A minibinder for a carboxypeptidase regulatory-like domain-containing protein

Picture a phenylalanine on a strand, with several tyrosines for company and a greasy helix completing the site. That is our patch on the target, a carboxypeptidase regulatory-like domain-containing protein from unclassified Ignavibacteriota. Every structure and binding effect here is a computed estimate that experiments would have to confirm.

Here is the target: MEYKMKKITIIALVALMGLMSSYKVSEAQFFGVVLSLTGYVVDSDTKEPIAMRVEAFDNKGNRIYYGRTKSENDGYYFITGLKPGAKYTVKLSDNERYADKEEKISMPEVKEYEEIKRDFLVEDKVETAHPGK

And here is our starting binder, 63 residues in three helices: DKEEQFVINVAELMKYVVEIAKNPSKKPELLLKFKVLSESMMDQFDLTDEQKKVLDSVYKLFQ

In silico complex, binder last:
Amino acid sequence: MEYKMKKITIIALVALMGLMSSYKVSEAQFFGVVLSLTGYVVDSDTKEPIAMRVEAFDNKGNRIYYGRTKSENDGYYFITGLKPGAKYTVKLSDNERYADKEEKISMPEVKEYEEIKRDFLVEDKVETAHPGK
Amino acid sequence: DKEEQFVINVAELMKYVVEIAKNPSKKPELLLKFKVLSESMMDQFDLTDEQKKVLDSVYKLFQ
């Protein structure tokens, strides 16, 4: 079992290295420290996992992430490639029942990789329109 | 930039592959991260069908 896992790991890494080399990367690049933003998209009241489009934009308006959450994945999202100290806008959309949501997220100034946990609570359009009635 | 983000995303996928080998009990969690990120990459970058097949093939190695 363990030696089979090592073989599978090597095969996967070779394939991914081939993928990286097949993409047009100009000169040598320096990334610096990279951060990730992750969490769950859920109903603000029931905490039920909600399917929505998730987009992230840098401070110049470039979309640096596109994805979708799914109920079978507990509403999980995972965004990487973020810079320490940078500001991003996360937009949740494309669900008939839930209001769109847009949040500005500031990344911490840190010197090593970190996963920043942030759940997004989305509002049911019906409940928002008629609160308590 | 797009090229930088691509390399960062592939490096992240490679980290998941290594971590599954080191900690097999976390395979479902890490495979989910792999799937979510690879699907995002297919929408975010102008990948060829061959490149998309690489992502799918690596994912299937661990299912």
């Amino acid at each position: 079992m363990e030696y089979k896992m090592k073989k599978i790991t090597i095969i996967a890494l070779v394939a991914l290295m081939g993928l990286m080399s097949s993409y047009k990367v100009s000169e040598a690049q320096f990334f610096g420290v990279v951060l990730s933003l992750t969490g769950y998209v859920v109903d603000s009241d029931t905490k039920e996992p909600i399917a929505m489009r998730v987009e992230a934009f840098d401070n110049k308006g470039n979309r640096i992430y596109y994805g979708r959450t799914k109920s079978e994945n507990d509403g999980y999202y995972f965004i990487t490639g973020l810079k320490p100290g940078a500001k991003y806008t996360v937009k949740l959309s494309d669900n008939e029942r839930y209001a769109d949501k847009e949040e500005k997220i500031s990344m911490p100034e840190v010197k090593e990789y970190e996963e920043i946990k942030r759940d997004f609570l989305v509002e049911d359009k019906v409940e928002t329109a008629h609160p308590g009635k | 930039d797009k090229e930088e983000q691509f390399v960062i995303n592939v490096a992240e996928l490679m980290k998941y592959v290594v971590e599954i080998a080191k900690n097999p009990s976390k395979k479902p969690e890490l495979l989910l991260k792999f799937k979510v990120l690879s699907e995002s990459m297919m929408d975010q970058f102008d990948l060829t069908d061959e490149q998309k097949k690489v992502l799918d093939s690596v994912y299937k190695l661990f299912q």

Each round mutates the template, the best binder so far, and only a predicted improvement replaces it.

We begin with M14L/L47F. Binder M14, in helix 1, lies against target L13, L16 and M17, while loop residue L47 touches target Y23. This variant is expected to bind less avidly than the template. The new leucine keeps the methionine's partners, but the phenylalanine trades Y23 for target L19. That shift may be the cost, though either mutation could be responsible.

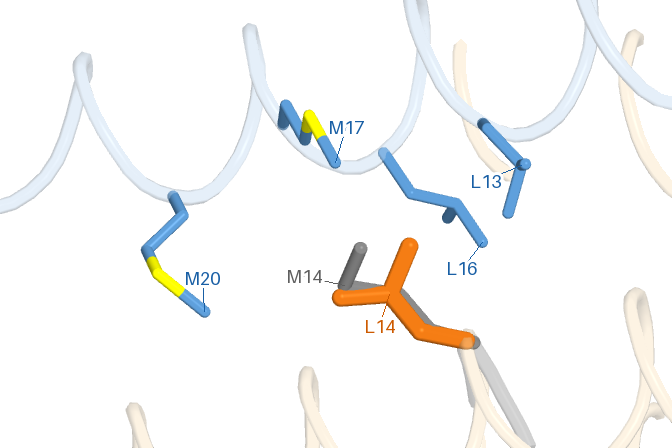
M14L beside target L13, L16, M17 and M20, with the old side chain gray, the new one orange and target residues blue. Only one of the repeated predictions is pictured each time, with dashes for its possible hydrogen bonds; only those that persist from model to model count as bonds in the text.

Round two is F6L/L47K. Binder F6, in helix 1, nestles among target L19, M20 and Y23, and shares that tyrosine with binder L47. The change seems to hurt predicted binding. The leucine reaches only Y23, and the lysine finds no lasting partner, so perhaps a charge is a poor substitute for the loop's hydrophobic contact.

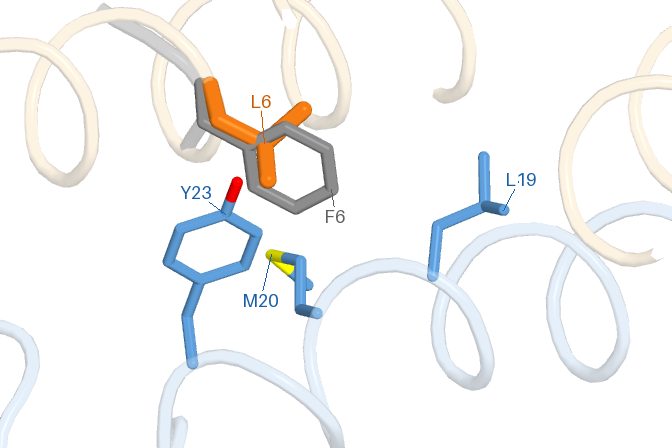
F6L with target L19, M20 and Y23.

Now to helix 3 and V54F/L55F, where the valine rests on target A15 and the leucine on target L19. With these mutations, affinity is predicted to decrease. Both rings reach L19, and the first keeps A15, but binder Q5 and F6 lose contacts elsewhere. The extra bulk may nudge the binder out of place.

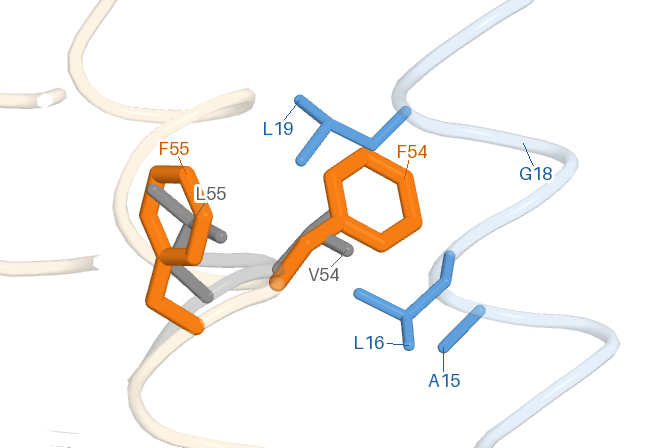
V54F/L55F with target A15, L16, G18 and L19.

Round four, Q5R, replaces a helix 1 glutamine that hydrogen-bonds to the backbone of target G81. If we introduce it, modelled binding stays about the same. The arginine settles against target I64, and gains and losses elsewhere appear to cancel. We keep the glutamine.

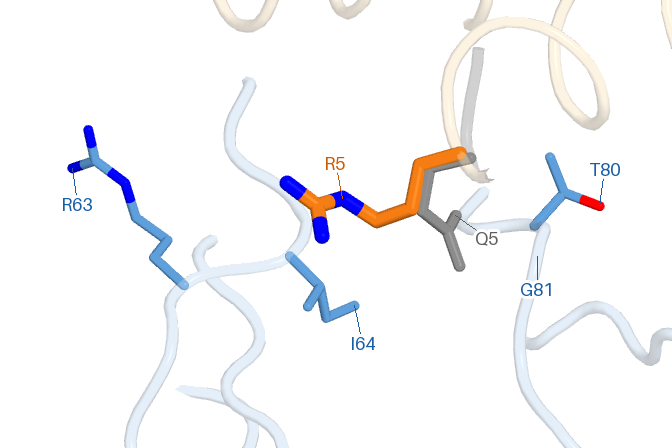
Q5R with target R63, I64, T80 and G81.

Next comes E4F/I20V, both in helix 1. The glutamate touches target F31 and forms a salt bridge with target K83, while the isoleucine has no regular partner. Predicted binding trails the template's. The new ring goes to target F30, and the valine grazes target M5. Binder V7 and I8 lose F31, suggesting a disturbed fit along that target loop.

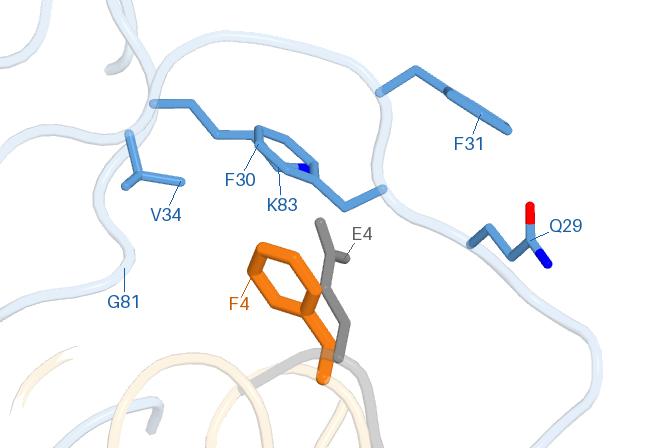
E4F with target Q29, F30, F31 and K83.

In F6W/L61R, we replace the ring lying on target L19, M20 and Y23, and a helix 3 leucine lying on target I8 and A12. By the prediction, this binder should hold less avidly than the template. The tryptophan keeps those partners and adds backbone hydrogen bonds, while the arginine meets only target I11. Plausibly, a charge suits this greasy stretch poorly.

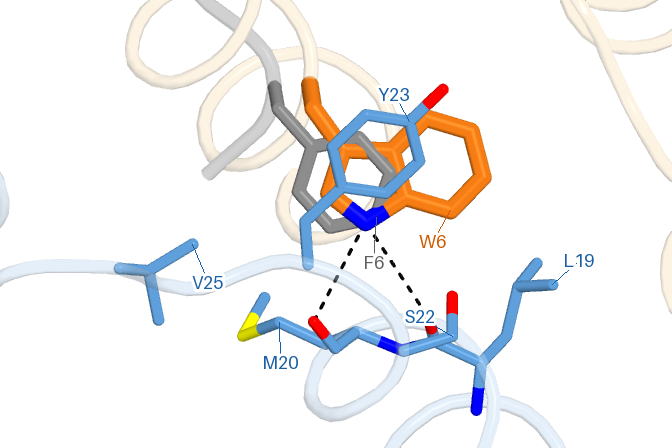
F6W with target L19, M20 and Y23.

Round seven takes us to helix 2 with K33L/Q44N. The lysine leans on target Y76 and pairs with target E115. The glutamine touches target Y65 and hydrogen-bonds to the target backbone at I64. The change seems to hurt computed binding badly, leaving no reliable placement for the binder. Removing the charge or shortening the amide's reach could each be to blame.

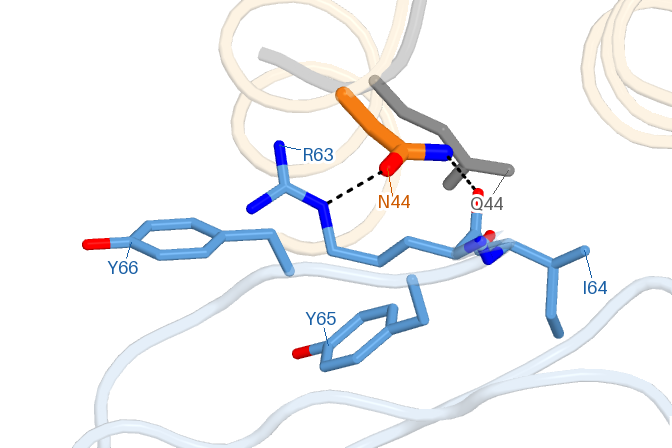
Q44N with target R63, I64, Y65 and Y66.

Consider K15G/E39V. The helix 1 lysine just brushes target Y113, and the helix 2 glutamate forms a salt bridge with target K70. In this case, predicted affinity stays about put, so neither mutation is kept. Neither new residue holds a contact, but binder Q44 gains hydrogen bonds to target R63. The salt bridge looks dispensable, or at least replaceable.

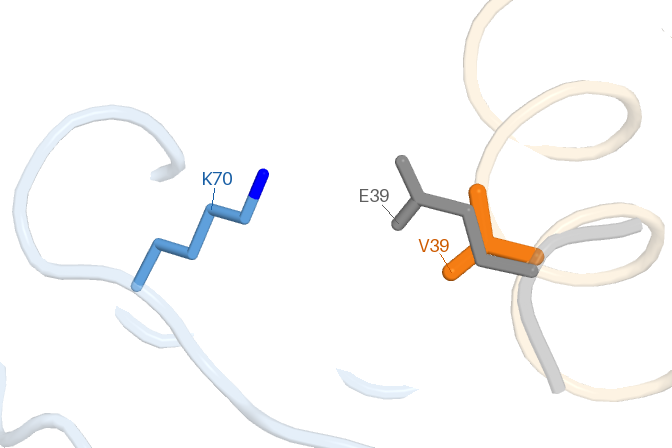
E39V with target K70.

Round nine is E4D/L32D. Binder E4 meets target F31 and K83, and binder L32, in helix 2, sits against target N73 and Y76. If both aspartates go in, binding is predicted to weaken sharply. No trustworthy arrangement emerges, so we can only suspect the cost of burying a carboxylate where leucine met a tyrosine.

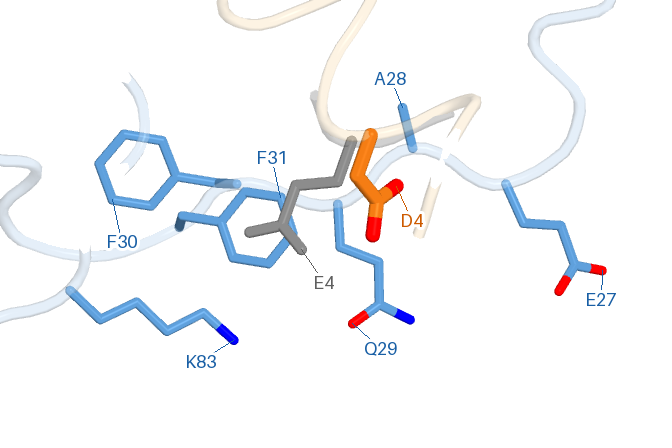
E4D with target Q29, F30, F31 and K83.

Then we have E12M. This helix 1 glutamate lies on target F78, our opening phenylalanine, and hydrogen-bonds to target Y113, close to the like charge of target E115. Predicted binding surpasses the template's, and E12M is carried forward. The methionine touches both rings, and binder Y16 gains hydrogen bonds to Y113 and E115. A flexible, neutral side chain probably relieves repulsion while suiting the aromatic surface.

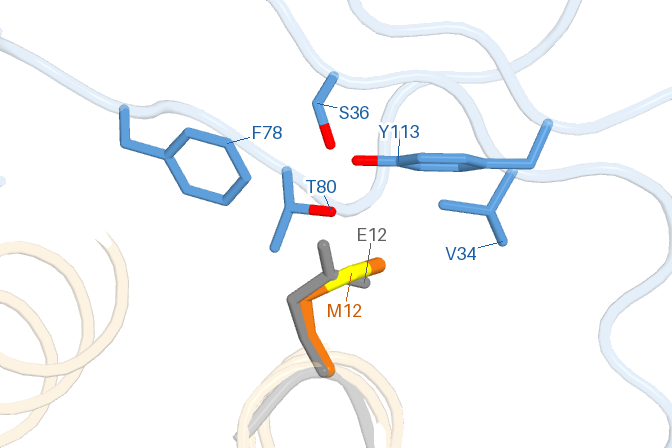
E12M with target F78, T80 and Y113.

Round eleven, E4A, trims the glutamate that contacts target F31 and K83. This binder is expected to hold about as avidly as the template, which stays. Alanine makes no persistent contact, so the K83 salt bridge apparently contributes little.

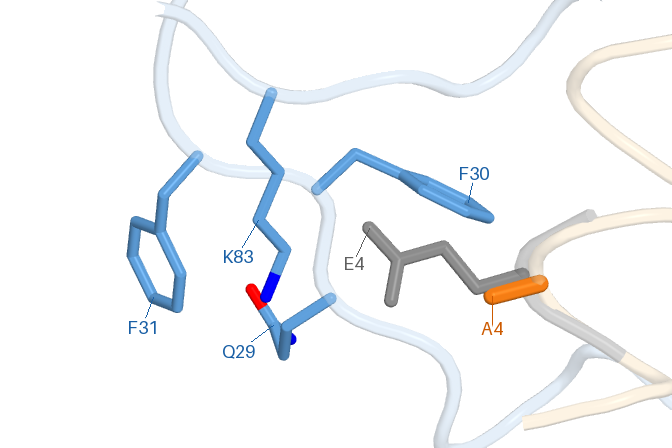
E4A with target Q29, F30, F31 and K83.

Now take F6H/A21R, at opposite ends of helix 1. In this template, the phenylalanine touches target L19 and Y23, and the alanine touches target T9. The change seems to hurt modelled binding. The histidine swaps its packing for a hydrogen bond to the L19 backbone. The arginine spreads over target M5, K6 and T9, where repulsion from that lysine may outweigh the added contact.

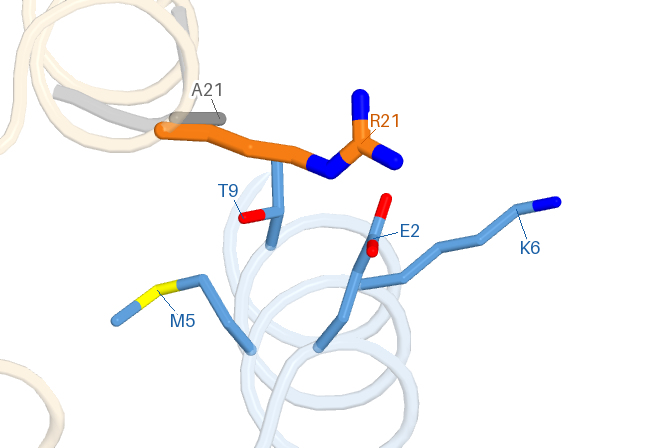
A21R with target E2, M5, K6 and T9.

Round thirteen is M12Y/L37F. The methionine lies on target F78 and Y113, and the helix 2 leucine also meets F78. With this pair, affinity is predicted to fall steeply. The binder can no longer be placed with confidence, and one guess is that two added rings overcrowd F78.

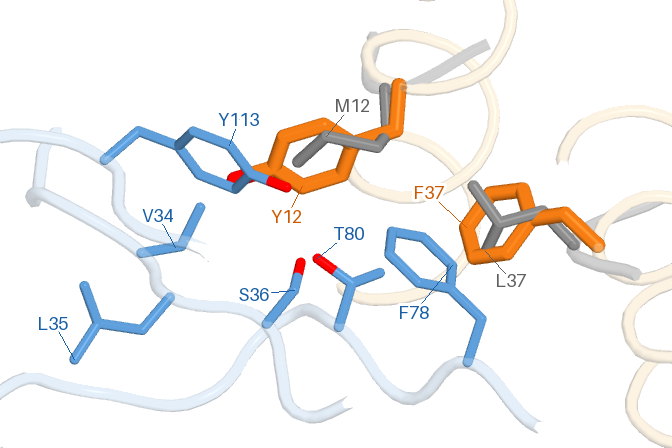
M12Y/L37F with target V34, F78, T80 and Y113.

In F6V/V54T, we alter the ring on target L19 and Y23, and the valine on target A15. If these go in, binding is predicted to improve, so both join the template. Binder V6 keeps only Y23, T54 spans A15 and L19, and binder E3 and Q51 pick up Y23. A smaller residue may let neighbors gather around that tyrosine, but we cannot divide the credit.

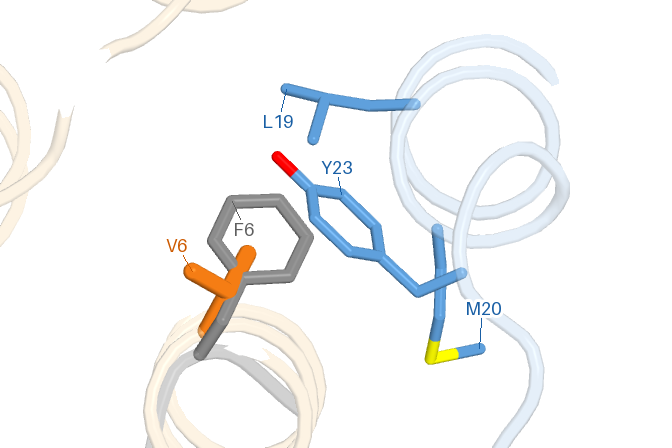
F6V with target L19, M20 and Y23.

Next is L32K/T54A. The leucine rests on target N73 and Y76, the threonine on target A15 and L19. Computed binding falls behind the template's. The lysine keeps both partners, adding a backbone hydrogen bond to N73 and a salt bridge with target D74, while the alanine scarcely reaches the target helix. Lost packing, or the cost of partly burying a charge, may outweigh the new bonds.

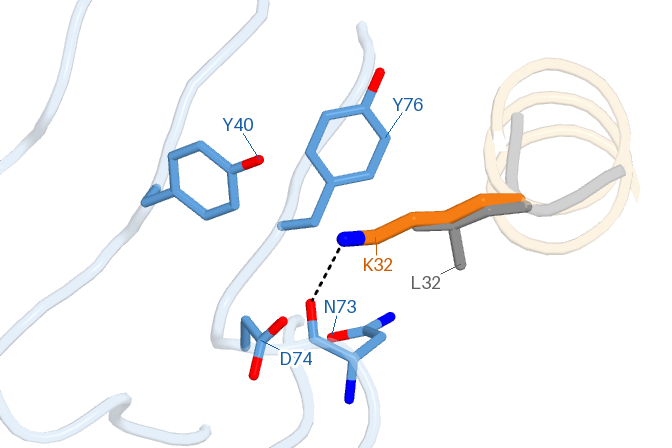
L32K with target N73, D74 and Y76.

Round sixteen is E4K/Y16F, in helix 1. The glutamate now touches target Q29, and the tyrosine lies on target F78 while hydrogen-bonding to target Y113 and E115. This variant is expected to bind more avidly than the template, and we keep both mutations. The lysine only skims target Q29 and F31. The phenylalanine stays on F78 without those hydrogen bonds, binder K33 joins it there, and binder M12 gains target T80. Closer packing may explain the gain, though neither mutation is tested alone.

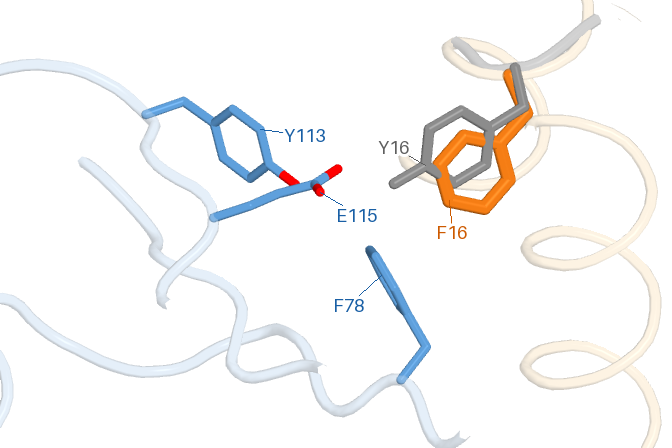
Y16F with target F78, Y113 and E115.

Our best design therefore carries E4K/F6V/E12M/Y16F/V54T, and its predicted binding is far better than the starting binder's.

Here is its sequence: DKEKQVVINVAMLMKFVVEIAKNPSKKPELLLKFKVLSESMMDQFDLTDEQKKTLDSVYKLFQ

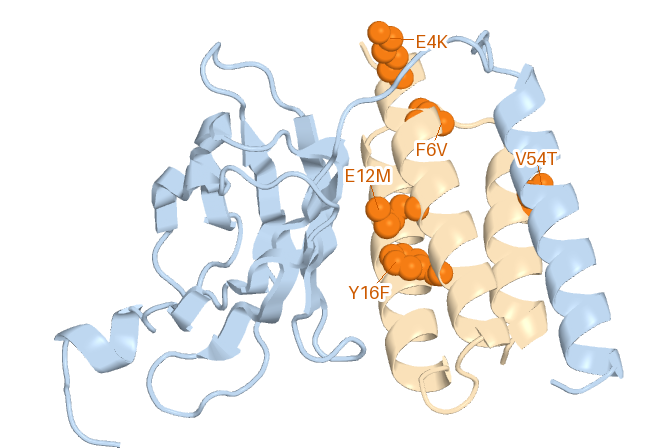
The whole final complex, with the target pale blue, the binder pale orange and the side chains that differ from the start as orange spheres.

So what does this target want? Around its F78, the predictions favor hydrophobic side chains: most clearly methionine at binder position 12, accompanied by phenylalanine at 16 and leucine at 37. Its greasy helix is covered by binder V10, L13, M14, V17, L55, V58, L61 and F62, with compact valine at 6 and threonine at 54 favored as a pair. Against its strand tyrosines, the favored designs retain the binder's nonpolar L32, positive K33 and hydrogen-bonding Q44.

What to avoid is less certain, since most mutations come in pairs. The predictions lean against an acid at binder position 12, charges at 21, 32, 47 or 61, and paired aromatic rings at 12 and 37 or at 54 and 55. They place little value on the salt bridges to target K70 and K83, and generally favor well-fitted nonpolar contact over sheer bulk.